# Nanobody design against GLIPR1-like protein 1

The target was GLIPR1-like protein 1 from Bos taurus.

Target sequence: PPKAPSITNDRFIEECLRLHNEARTNVSPPAADMKYMSWDEALAKTAEAWAKKCKFIHNSCSSKSFKCHPTFQYAGENLWLGPLTISAAKFAINMWYDERKFYDFNTRSCSQVCGHYTQVVWAYSYKVGCAVAVCPNLGSPDSALLVCNYAPAGNYPNMSPYTNGTPCSMCQGDTCENNLCRNKERDKSQRYPNWNPS

Starting nanobody, numbered sequentially rather than by an antibody scheme: AVQLQASGGGFVQPGGSLRLSCAASGFTSSIRASGWFRQAPGKEREFVSAILWASGTTYYADSVKGRFTISRDNSKNTVYLQMNSLRAEDTATYYCAAVASSYSGGILEFYWGQGTQVTVSS

Here is the predicted structure of the unmutated complex.
Amino acid sequence: PPKAPSITNDRFIEECLRLHNEARTNVSPPAADMKYMSWDEALAKTAEAWAKKCKFIHNSCSSKSFKCHPTFQYAGENLWLGPLTISAAKFAINMWYDERKFYDFNTRSCSQVCGHYTQVVWAYSYKVGCAVAVCPNLGSPDSALLVCNYAPAGNYPNMSPYTNGTPCSMCQGDTCENNLCRNKERDKSQRYPNWNPS
Amino acid sequence: AVQLQASGGGFVQPGGSLRLSCAASGFTSSIRASGWFRQAPGKEREFVSAILWASGTTYYADSVKGRFTISRDNSKNTVYLQMNSLRAEDTATYYCAAVASSYSGGILEFYWGQGTQVTVSS
């Protein structure tokens, strides 16, 4: 049977980041303040622990201070369930982004479920960590649960995911790269060897 | 009741073509994605192709890329798989699948159709 990628696998990490940042670069209407999304080891560990439980429900840690991450108070979460036979990250993130068709930016309303999209393009959520687990109890022997956690948490009620405007016009001291606000300190990798979520 | 009806299978010689159809009925909300999987005797079910309903974005397993084309007709709630340059190793039962949100809660659910047999033999 196919194996789930490790949260330390460079190809998996690169694919998750590329797909998120491709979505964030290409939002319509354009975003003035979209931050580059970089990998966070602690979020990935939280996602892995949760994915391995093989429950298609949100992790309760997301609403509890510092329970999903040691230094971000709250985290967002996107879940995807499907077969493992192709890249789970690619299929999941593209399905999440496809919800943009249901989101009305002007009214901040969804004609159908679209919260996965709004989290993917939440401008101030600049860290992500994802994990995949094989979960035969969720349908078939190759059923895979993908979990992505985001920090700072997005999808606050009555807030737009980003500010409409000329790309990078509100980067506030960040540099602009590919329509994304980049900050060297914010975007660096950090290790969390003592973060061991259960 | 929700139904996915696959059709269009049959017997064909190597190098031939077939077109599978998967008609969806009984859905109370929009379909988000549709796809095709296949299972040969003694083998695990494998992914063949998928399409995202809103954007039209398509995906293919490496083994069928360049030979198979997935498409949809929104007016008929139907997804198609055009299979060209068929090979003996394409012999399998082909299953269609769909993802749709539930009417009442926005929860995404997977639905599987009945299989249609494709046999490629000289």

All structures and effects on binding described here were computed, not measured.

## CDR1 and CDR2

Round 1 tested R32N+A54D, which came out far behind the starting nanobody in the prediction. R32 in CDR1 had formed a salt bridge with target E99 and rested against target F102, while A54 in CDR2 had touched target K101. The mutant could not be placed reliably on the target. Losing the charge pair was a plausible cause, but the two mutations were not separated.

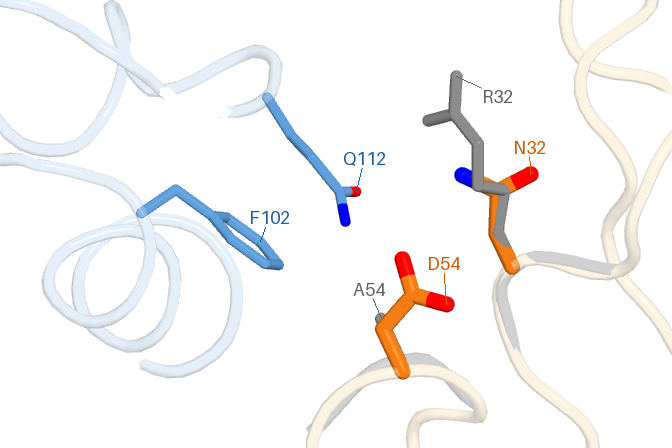
R32N+A54D near target F102 and Q112, with the old binder laid onto the new pose, old side chains in gray, new ones in orange and target residues in blue. Throughout, dashed lines are the polar contacts of just the one model drawn; the text counts only contacts that most of the models share.

Round 2 tried R32I+A54N, and the calculation strongly disfavored it. No dependable binding mode emerged. Isoleucine kept a nonpolar surface that might have suited target F102 but, like asparagine, offered no charge for target E99. The polar replacement for binder A54 may also have contributed.

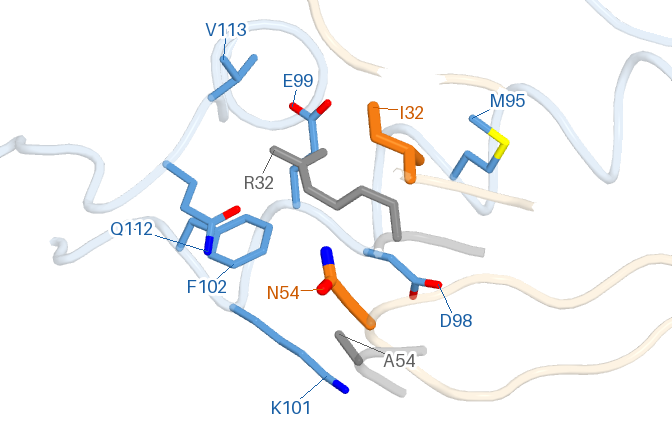
R32I+A54N with nearby target residues including M95, D98, E99, K101 and F102.

In round 3, S55R was predicted to bind much worse. S55 in CDR2 had hydrogen-bonded to target D98 through both its backbone and its side chain, whereas the mutant's placement was uncertain. Although arginine can pair with aspartate, it was probably too long to reproduce that close fit, and target K101 may have repelled it.

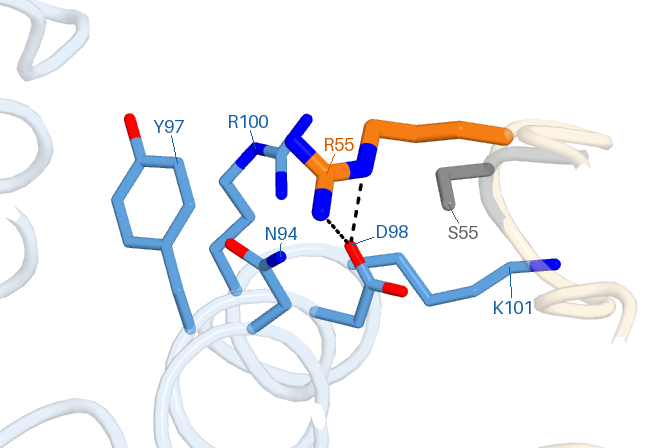
S55R with target N94, Y97, D98, R100 and K101.

Round 4 introduced L52H, which ranked far lower than the parent sequence. This CDR2 leucine had lain against N94 and D98 on a target helix. With histidine, the model found no convincing complex, suggesting that a flat, polar ring could not replace the aliphatic packing, even beside polar residues.

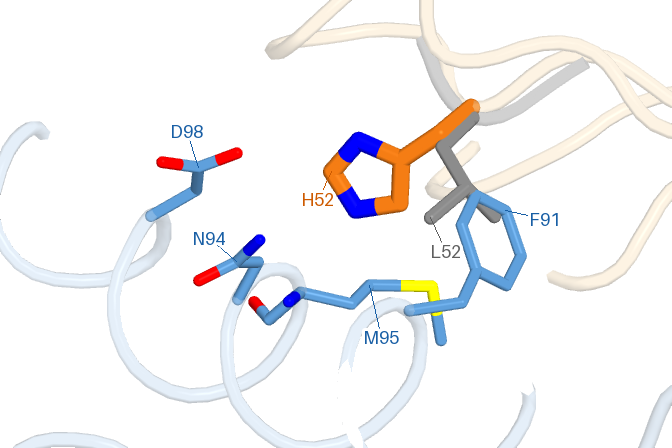
L52H with target F91, N94, M95 and D98, the old binder overlaid on the new pose.

For A33Y in round 5, the predicted effect was strongly negative. The alanine in CDR1 had sat against target M95, and the mutant had no trustworthy orientation. A large, rigid phenol ring probably did not fit the space there.

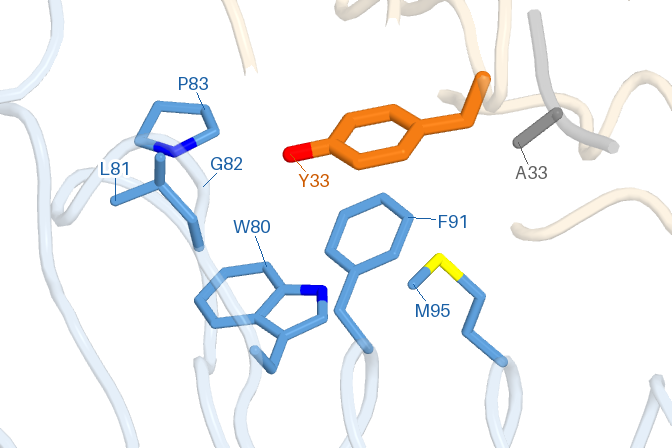
A33Y with target W80, L81, G82, P83, F91 and M95.

Round 6 tested R32S, which fell far behind in the prediction. Serine could neither form the salt bridge to target E99 nor match arginine's reach toward target F102, and the complex was again poorly defined. Replacing this arginine alone was thus enough to upset the predicted interface, supporting the reading of rounds 1 and 2.

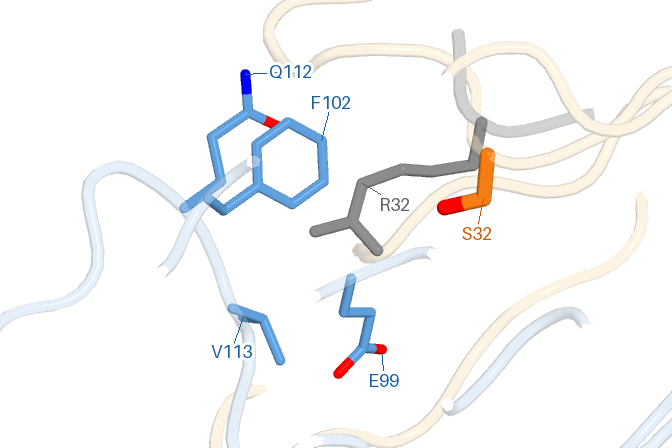
R32S with target E99, F102, Q112 and V113.

## CDR3 and the CDR2 contacts

In round 7, G106N ranked about level with the parent sequence. The CDR3 glycine had only grazed target V113, and asparagine made similarly faint contact with target H58, V113 and H116. In the binder framework, R45 gained a hydrogen bond to target S140 and a salt bridge with target D142, and F47 gained a backbone hydrogen bond to target T85. These additions brought no clear advantage, and the mutation was not kept.

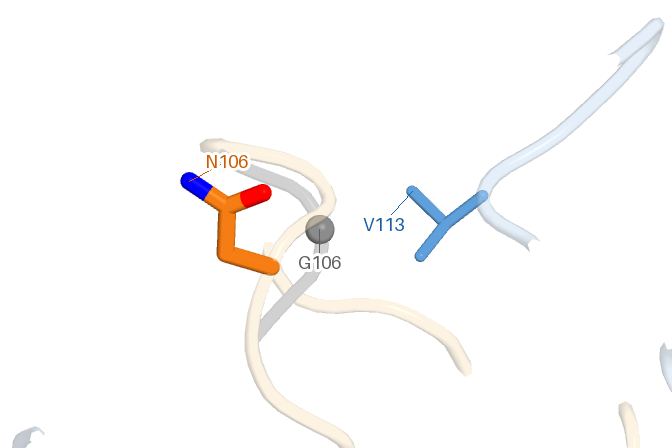
G106N beside target V113, the old binder overlaid on the new pose.

Round 8 combined A54D+Y59S and was predicted to bind far worse. Y59 in CDR2 had covered target K90, F91 and N94 and hydrogen-bonded to that asparagine, a span serine was unlikely to match. Aspartate at binder position 54 might have attracted target K101, yet no reliable complex formed in the model. Either mutation could have been responsible.

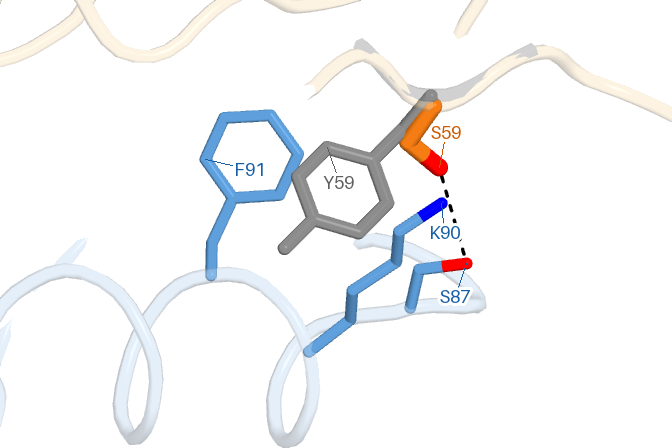
Y59S with target S87, K90 and F91, the old binder overlaid on the new pose.

Round 9 tried V99I, which came out far ahead in the prediction and replaced the starting nanobody as the parent sequence. Both side chains at this CDR3 position leaned on target M95. The extra carbon may have filled the nonpolar space more snugly in this background, but the unchanged contact did not explain so large a gain.

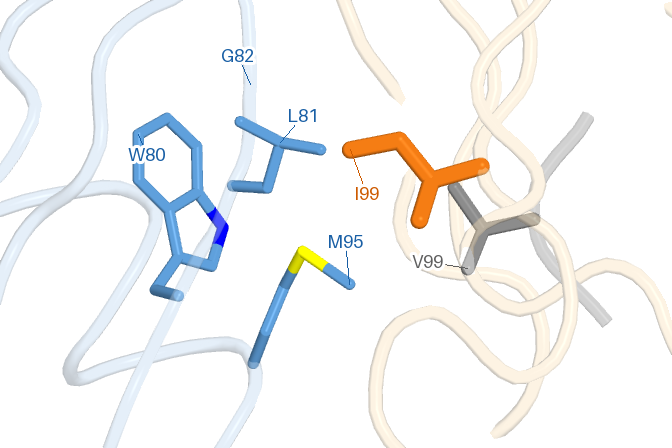
V99I with target W80, L81, G82 and M95.

In round 10, Y103P+S104R was disfavored relative to the new parent sequence and was dropped. Neither CDR3 position held a consistent target contact before or after. Elsewhere, binder R32 gained packing with target E99, and binder S55 with target K101, while binder F37, E44 and F110 lost contact with target P83, P1 and G82, respectively. A stiffer or more charged loop may have shifted how the nanobody sat.

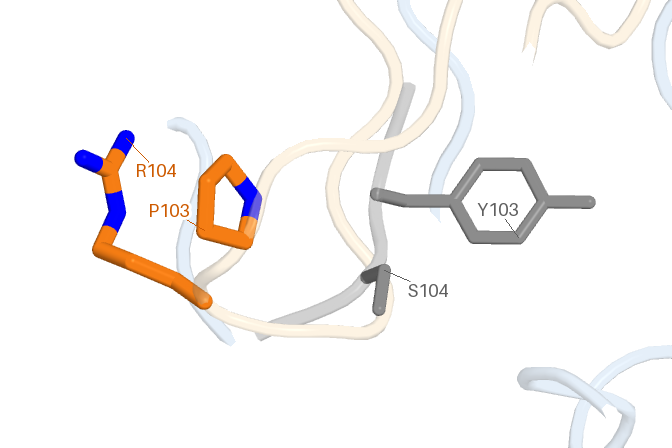
Y103P+S104R, the old binder overlaid on the new pose, with no target residue close enough to draw.

## The three loops, from core to rim

Round 11 introduced S30N+A33L, which the calculation strongly favored, and both mutations joined V99I in the parent sequence. In CDR1, S30 had by then only brushed target Q112, whereas N30 hydrogen-bonded to it. Binder L33 kept alanine's contact with target M95 and also reached target F91. Binder R32 left target F102, settled against target M95 and E99, and hydrogen-bonded to the methionine's backbone. Leucine plausibly filled a hydrophobic space that could not take tyrosine, although neither mutation was tested alone.

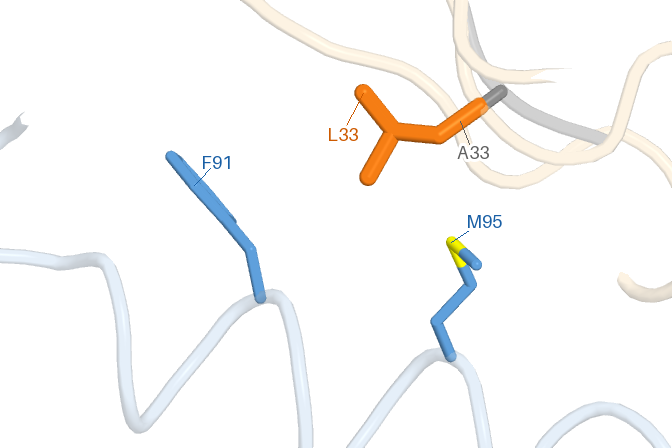
A33L with target F91 and M95.

For W53H in round 12, the predicted effect was about neutral, and the parent sequence stayed unchanged. Either ring at this CDR2 position merely skimmed target D98, which may explain the tolerance. Binder R32 lost its hydrogen bond to the target M95 backbone and its packing with target E99, and binder A50 lost contact with target F91, without evident cost.

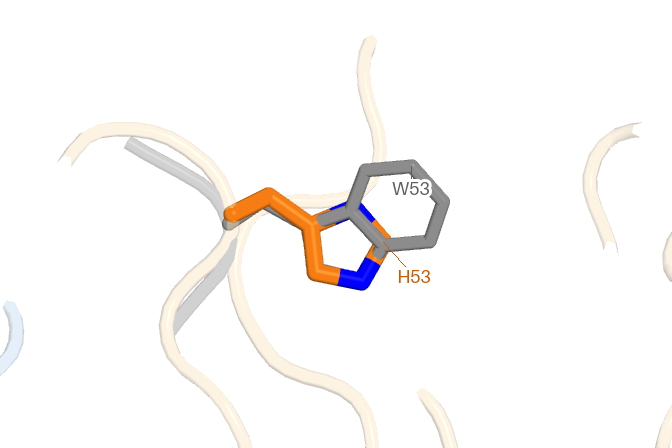
W53H, with no target residue close enough to draw.

Round 13 tested G105E, which ranked slightly higher and was carried forward. Like the glycine, the CDR3 glutamate made only glancing contact with target V113, and it formed no salt bridge with the target. Nearby, binder Y103 came to rest against target Q112, so the small gain may have reflected a change in loop shape.

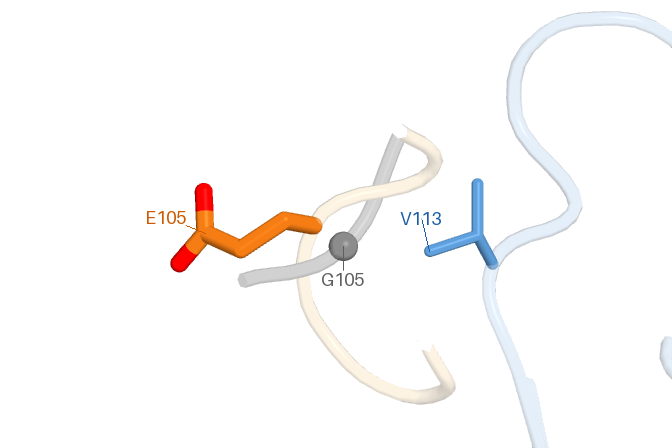
G105E beside target V113.

In round 14, S55N+L108M was predicted to bind far worse and was not kept. Binder S55 had held its hydrogen bonds to target D98 and touched target K101, while L108 in CDR3 had nestled among target F56, W80, L81 and M95. The mutant's position on the target was unresolved. A larger residue at 55 may have disturbed the hydrogen bonds, as suspected for arginine, or methionine may have fitted the hydrophobic patch less well than branched leucine.

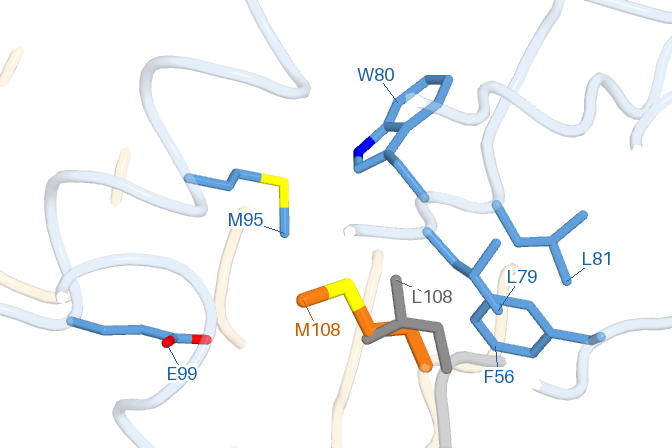
L108M with target F56, L79, W80, L81, M95 and E99.

Round 15 made the reversion I99V, which came out about even in the prediction, so isoleucine stayed. By this stage, binder I99 touched target W80, G82 and M95, whereas valine reached only M95. Binder F110 gained contact with target S143, while binder L33 and Y103 lost theirs with target M95 and Q112, respectively. The large advantage from round 9 did not reappear, perhaps because the intervening mutations had made the interface less dependent on this position.

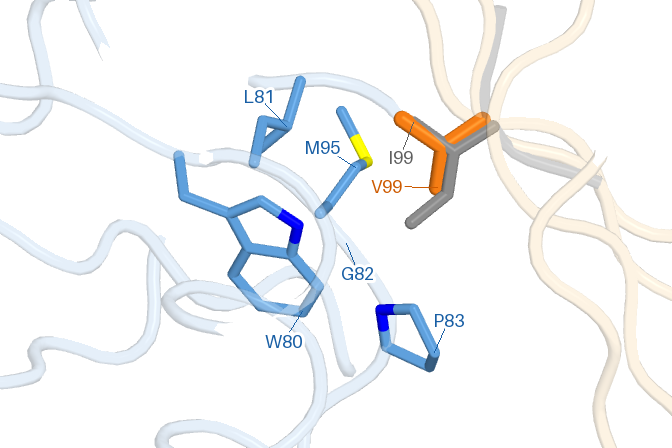
I99V with target W80, L81, G82, P83 and M95.

## The whole interface

The best design overall was S30N+A33L+V99I+G105E. It was predicted to bind far better than the starting nanobody, and its interface was modelled with confidence.

Final sequence: AVQLQASGGGFVQPGGSLRLSCAASGFTSNIRLSGWFRQAPGKEREFVSAILWASGTTYYADSVKGRFTISRDNSKNTVYLQMNSLRAEDTATYYCAAIASSYSEGILEFYWGQGTQVTVSS

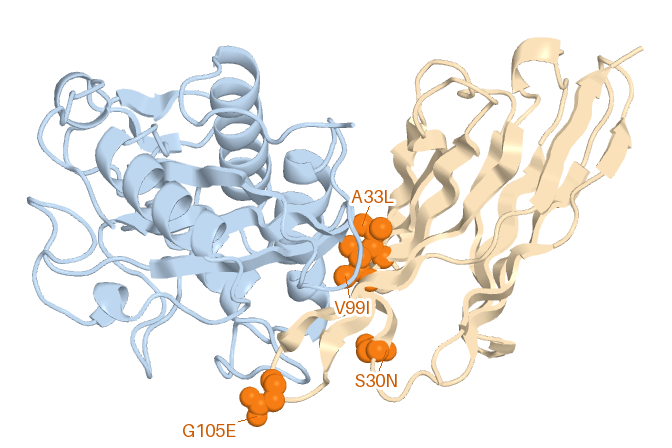
The whole final complex, with the target in pale blue, the binder in pale orange and the side chains that differ from the start as orange spheres.

Along the target helix from K90 to F102, the predictions favored a mix of polar anchors and close packing. The binder supplied a long, positive R32 for target E99, a small, hydrogen-bonding S55 for target D98, and an aliphatic L52 against the helix. Single replacements at each of these ranked far lower. The small A54, the aromatic Y59 and the amide of N30, which bonded to target Q112, also belonged to the favored binder, but were tested only in paired mutations.

Around target W80, F91 and M95, the favored design placed branched hydrophobic side chains: L33, L108 and I99, with valine about as good at 99 in the final background. Binder F37, F110 and W112 added aromatic packing around target P83. The lightly engaged binder positions 53, 105 and 106 tolerated the substitutions tried.

The predictions argued against removing the binder's arginine at 32, enlarging its serine at 55, or placing histidine at 52 or tyrosine at 33. They also disfavored Y103P+S104R, a reason for care even at loop positions without a consistent target contact.